The target is a dinitrogenase iron-molybdenum cofactor biosynthesis protein. The site is an exposed β-strand edge, flanked by a loop and part of a helix, and the 87-residue minibinder lays its own third strand alongside it.

Target sequence: MKIAVSATDGNMDAMVDMRFGRCAYFVIVEVEGNEIKGYEAVRNPSTAAMRGAGIQAAQMVANKGAEVVIAGNVGPNAFDVLSGAGLKIVTGVGGVTVREAVQKYLNGELRETRTPTPPGFGRGWGRRMGKGRRW

Starting binder: QPYGGVVIRERGGYIEFEFYDPDDDVYRGYLVPANASVEELRRLLERLERQYAATDSPEVRRALERAMEIARELIREKAEEERARQQ

All structures and outcomes here are computed, and none was measured in a lab. At the start, binder Y27, G29 and L31 pair backbone to backbone with target A41, Y39 and K37, respectively. Each trial modifies the parent, meaning the best design so far.

The first trial is R62A, in the binder's second helix, where the arginine has no lasting contact with the target. This variant is predicted to be about as effective a binder as the parent. The alanine makes no lasting contact either, which probably explains the indifference. The starting design remains the parent.

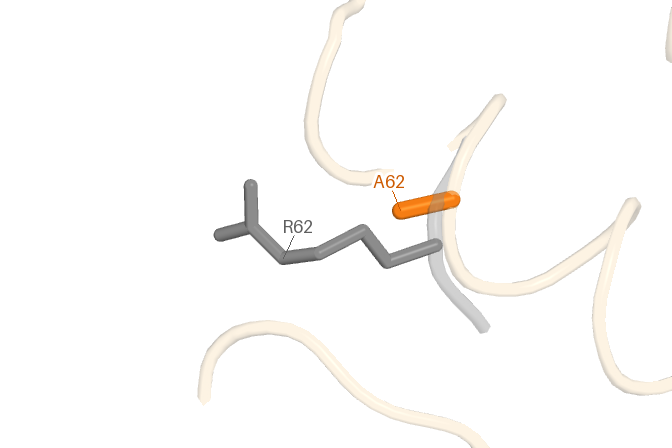
Close-up of R62A, with the old side chain gray and the new one orange; target residues, blue in these close-ups, are too distant to appear here. Throughout, dashed lines are the polar contacts of just the one model drawn; only those that persist from model to model count as bonds in the text.

Y14L changes a tyrosine on the binder's second strand that rests against target I36 and hydrogen-bonds to its backbone. Predicted affinity falls sharply relative to the parent. No reliable bound arrangement emerges, so there are no new contacts to inspect. Leucine lacks both the hydroxyl and the reach of tyrosine, and either loss could matter. Y14 stays.

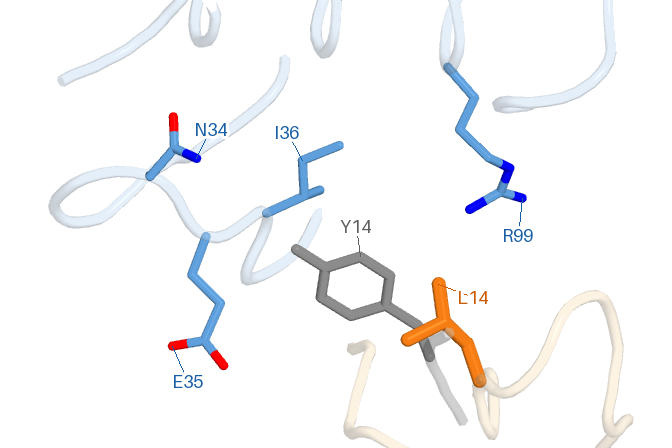
Y14L, with target N34, E35, I36 and R99.

E16W, further along that strand, replaces a glutamate that forms a salt bridge with target R99. The computed call is that binding is far down. Again the binder cannot be placed with confidence. Losing the charge pair and adding a bulky ring are both plausible causes, and the substitution is dropped.

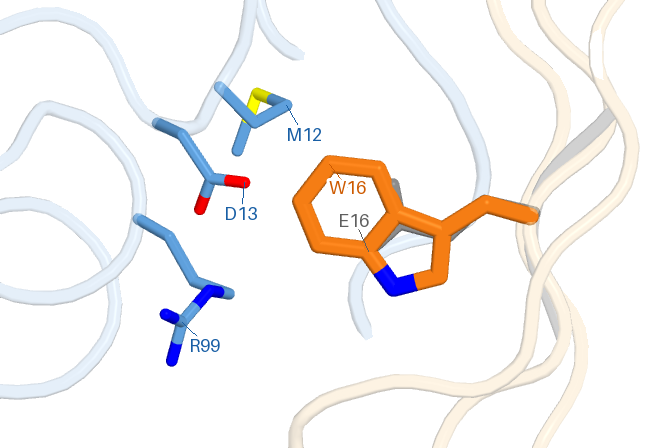
E16W, with target M12, D13 and R99.

R11A/V26A shortens two binder side chains. R11, on the first strand, lies against target D13 and forms a salt bridge with it, while V26, on the third, sits against target E40 and V42. The variant shows improved predicted binding and becomes the parent. A11 now hydrogen-bonds through its backbone to target R99, and A26 only grazes target E40, A41 and V42. Smaller side chains may let the backbones settle together, but neither substitution can be credited alone.

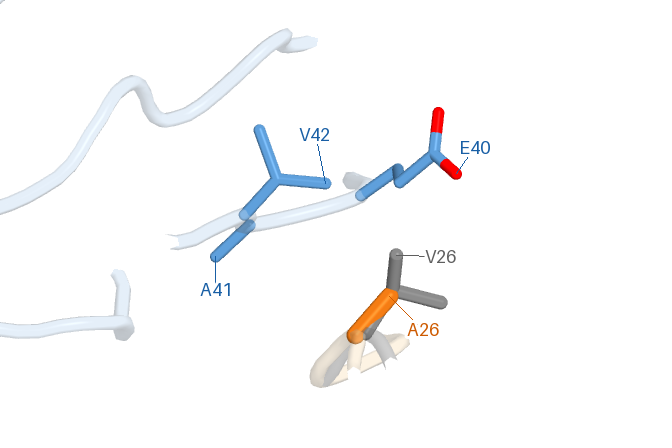
V26A, with target E40, A41 and V42.

E18L/L31M alters two binder residues that touch target Y39. E18, on the second strand, also hydrogen-bonds to that tyrosine, and L31 also leans on target I36. The predicted direction for binding is steeply downward. L18 still touches target Y39 but loses the hydrogen bond. M31 keeps its backbone pairing and additionally reaches target M12 and G38, while binder P33 meets target E35. These extra contacts may fail to make up for a lost polar bond or a poorer fit. Neither substitution is kept.

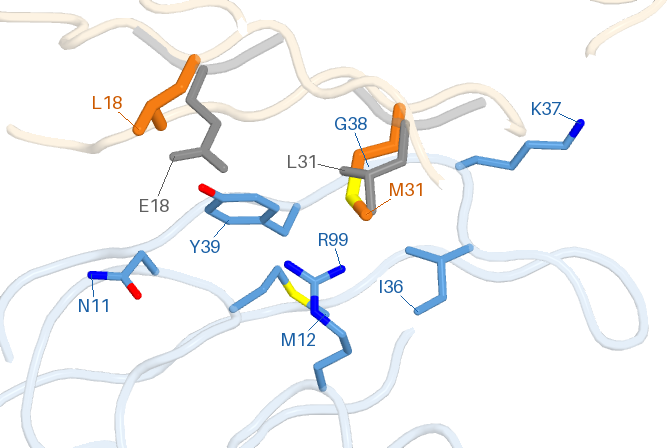
E18L/L31M, with target residues including M12, I36, K37, G38 and Y39.

E16I/D25G replaces two binder acids that form salt bridges, E16 with target R99 and third-strand D25 with target R43. With this pair, the binder is expected to hold the target less avidly. I16 merely brushes target Y39, as G25 does target A41, although binder L31 gains contact with target K37 and G38. The missing charge pairs are the likely cost, perhaps along with glycine's flexibility. The parent stands.

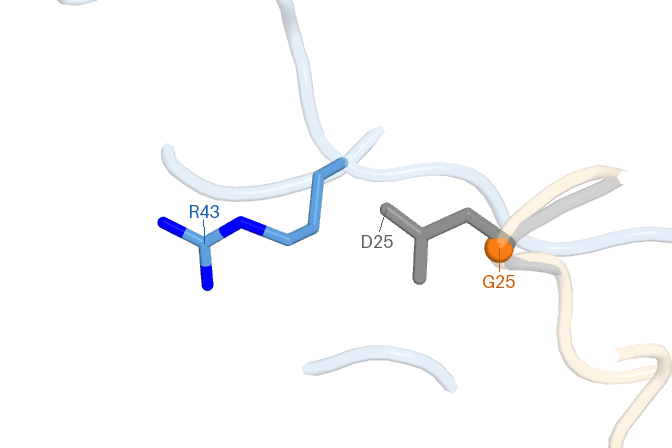
D25G, with target R43.

A11L enlarges the binder alanine whose backbone hydrogen-bonds to target R99. The variant is modelled as a weaker binder than the parent. Leucine makes only glancing contact with target D13 and R99, and the hydrogen bond is gone. Arginine here lacked that bond too, suggesting that a small side chain lets the backbone approach. A11 stays.

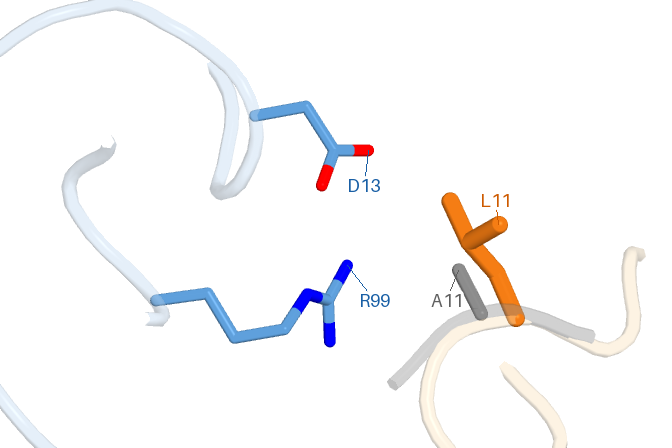
A11L, with target D13 and R99.

Y27V removes a third-strand ring that lies against target Y25, at a position whose backbone pairs with target A41. Predicted affinity stays roughly level. Valine keeps the pairing but loses the ring's contact. Elsewhere, binder L31 gains contact with target G38, and binder E18 stops packing against target Y39. The backbone seems to matter most here, and valine is comfortable in strands. With no clear gain, the parent keeps Y27.

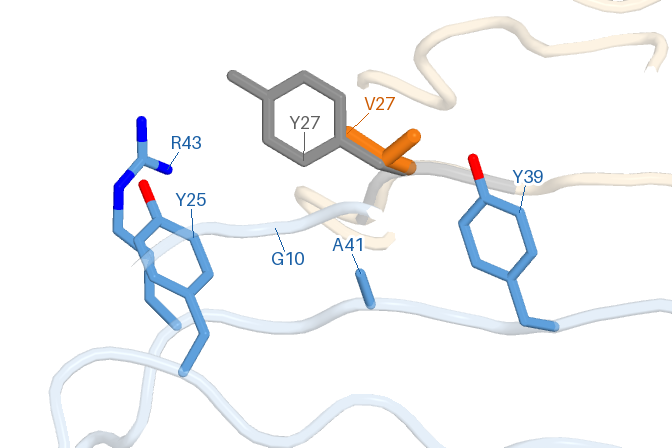
Y27V, with target G10, Y25, Y39, A41 and R43.

Y20L changes a second-strand tyrosine that only skims target R43. The call from the prediction is that binding is down by a lot. Leucine has no stable target contact, and binder E18 loses its packing against target Y39. That packing also vanished with Y27V at no evident cost, so the contacts do not explain this result. The tyrosine, which may support the binder's own fold, is retained.

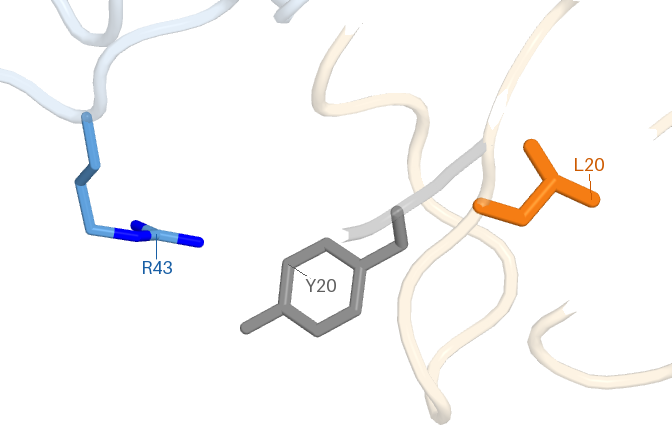
Y20L, with target R43.

A26I/L31I puts two isoleucines into the pairing strand. Binder A26 lightly touches target E40 through V42, while L31 nestles against target I36 and Y39 and pairs with K37. The variant shows greatly reduced predicted binding, and no trustworthy complex emerges. Extra bulk at 26 or branching near the backbone at 31 could disturb the pairing, but the two cannot be separated. Both are discarded.

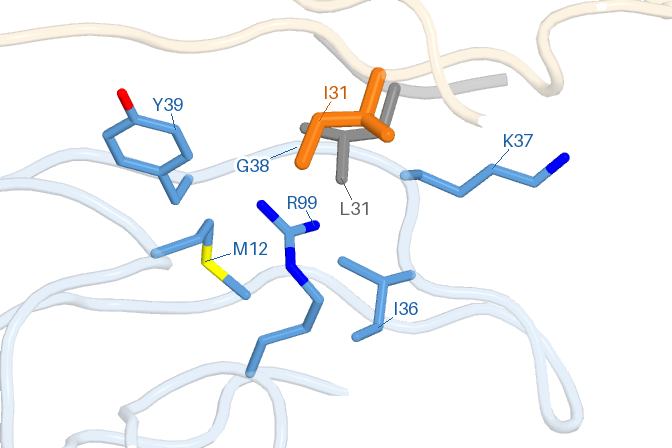
L31I, with target residues including I36, K37, G38 and Y39.

R47Y is in the binder's first helix. The arginine forms a salt bridge with target E30, lies along target K37 and hydrogen-bonds to that lysine's backbone. In short, modelled binding heads strongly downward. Tyrosine manages only a hydrogen bond to target E30, presumably because a neutral, rigid ring cannot do the several jobs of a long, flexible cation. R47 stays.

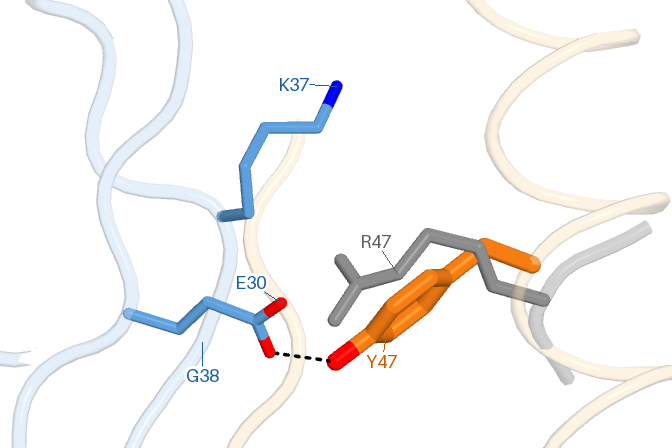
R47Y, with target E30, K37 and G38.

A11L/E40L revisits the binder alanine bonded to target R99 and also replaces binder E40, a first-helix glutamate close to the like-charged target E35. With both, the binder is predicted to bind far less avidly. L11 again loses the backbone bond and just grazes target D13 and R99, while L40 hardly reaches target E35. The drop exceeds that for A11L alone, suggesting that leucine at 40 adds a cost even though it removes the repulsion. The parent is unchanged.

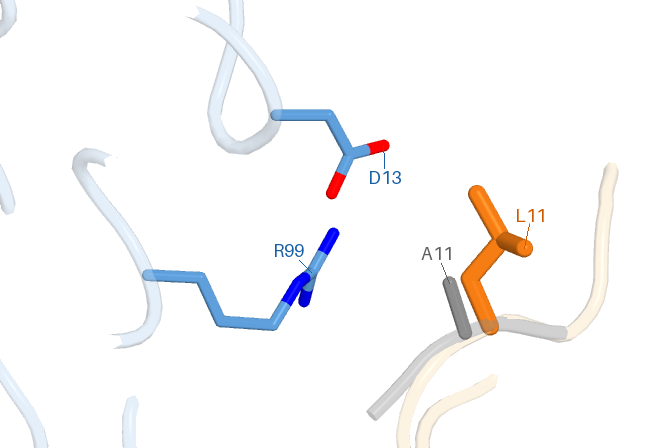
A11L from the A11L/E40L pair, with target D13 and R99.

E16W/Y27T replaces the binder glutamate paired with target R99 and the binder tyrosine resting on target Y25. This variant is computed to be a much weaker binder than the parent. W16 lies against target M12, Y39 and R99, while T27 touches target Y39 and keeps the pairing with A41. Tryptophan is the likelier culprit, given its result alone, and its packing apparently cannot stand in for glutamate's polar contact. The pair is set aside.

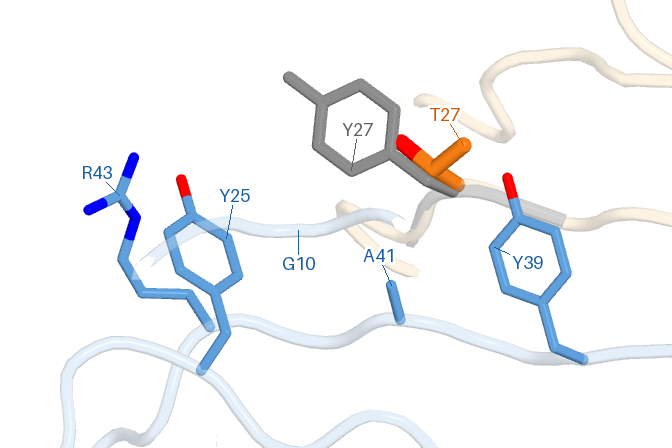
Y27T, with target G10, Y25, Y39, A41 and R43.

E40K reverses the charge of the binder glutamate near target E35. Predicted affinity rises, and this becomes the parent. K40 forms a salt bridge with target E35, and binder P33 now rests against the same residue. Taken with the leucine variant, this suggests that the benefit comes from creating an attraction, beyond simply removing a repulsion.

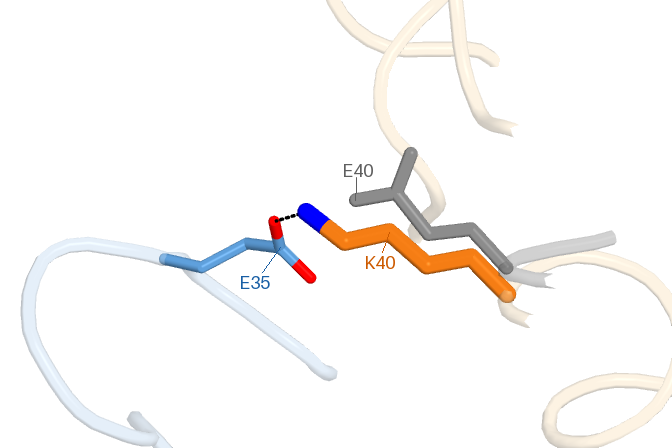
E40K, with target E35.

R9K/P33G changes that proline, at the end of the binder's third strand, along with first-strand R9, which forms a salt bridge with target D13 while sitting near the positive target R99. The computed verdict is that binding is sharply down. K9 keeps both of arginine's relationships, but G33 loses touch with target E35. Binder E18 also loses its hydrogen bond to target Y39, while binder Y27 gains contact with target G10. Losing proline's packing and rigidity is a plausible cause, though R9K cannot be cleared. Neither is carried forward.

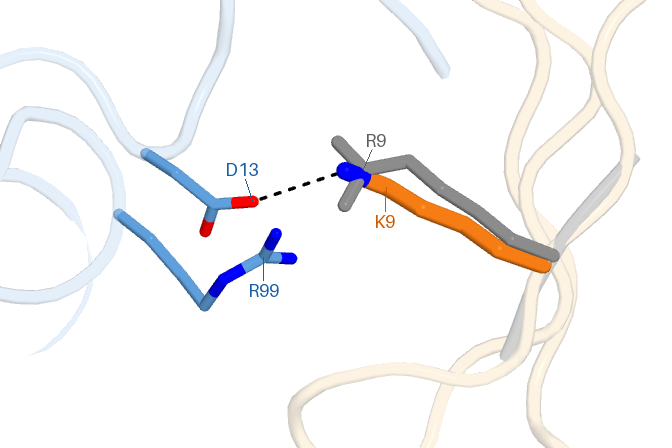
R9K, with target D13 and R99.

E18R reverses the charge of the binder glutamate that touches and hydrogen-bonds to target Y39. The variant shows improved binding in the prediction and becomes the parent. R18 still hydrogen-bonds to target Y39 and adds a bond to the backbone of target G10, while binder E16 gains packing and a hydrogen bond with target Y39. Arginine's length and hydrogen-bond donors probably let it span the target's strand and neighbouring loop.

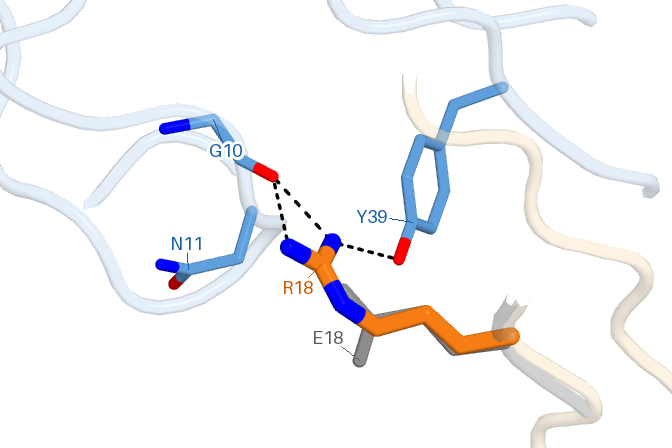
E18R, with target G10, N11 and Y39.

L31F puts a ring in place of the binder leucine seated against target I36 and Y39. Expected binding moves steeply downward. F31 keeps the backbone pairing and spreads across target M12 and I36 through Y39, and binder A26 gains contact with target V42. However, binder Y14 loses both its packing and its hydrogen bond with target I36, and binder E16 no longer packs against target Y39. The ring seems to win its contacts by displacing its neighbours, so L31 stays.

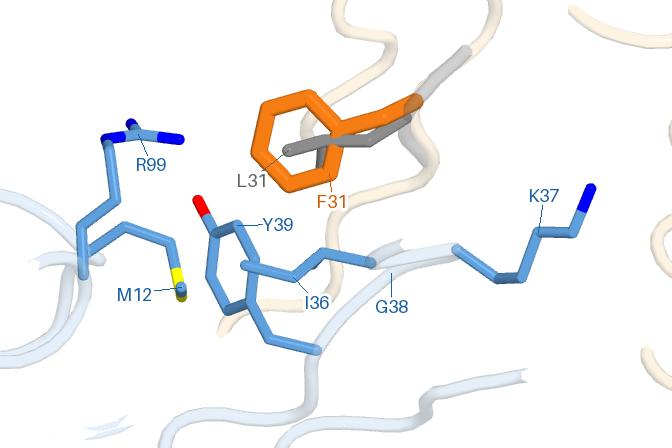
L31F, with target M12, I36, K37, G38, Y39 and R99.

The best design overall is R11A/E18R/V26A/E40K. It is predicted to bind far better than the start, and its interface is modelled with confidence.

Final binder: QPYGGVVIREAGGYIEFRFYDPDDDAYRGYLVPANASVEKLRRLLERLERQYAATDSPEVRRALERAMEIARELIREKAEEERARQQ

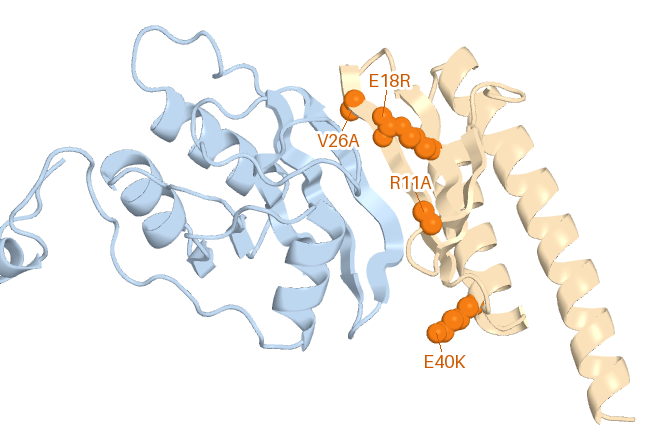
The whole final complex, with the target pale blue, the binder pale orange and the side chains that differ from the start as orange spheres.

For this target, the predictions favor a binder strand that pairs through positions 27, 29 and 31 with target A41, Y39 and K37. Position 27 tolerates valine as well as tyrosine, whereas 31 appears to want leucine: phenylalanine fares poorly alone, as do methionine and isoleucine in combinations. Around that strand, the favored binder residues are tyrosine at 14 against target I36, glutamate at 16 and arginine at 18 around target Y39, lysine at 40 opposite target E35, and arginine at 47 reaching the backbone of target K37. Binder R9, D25 and R28 supply further salt bridges to target D13, R43 and E40, though none is tested alone.

The predictions also favor keeping binder positions 11 and 26 small and retaining Y20 and probably P33. They argue against trading polar partners for hydrophobic bulk, and against enlarging a side chain just because it would touch more of the target.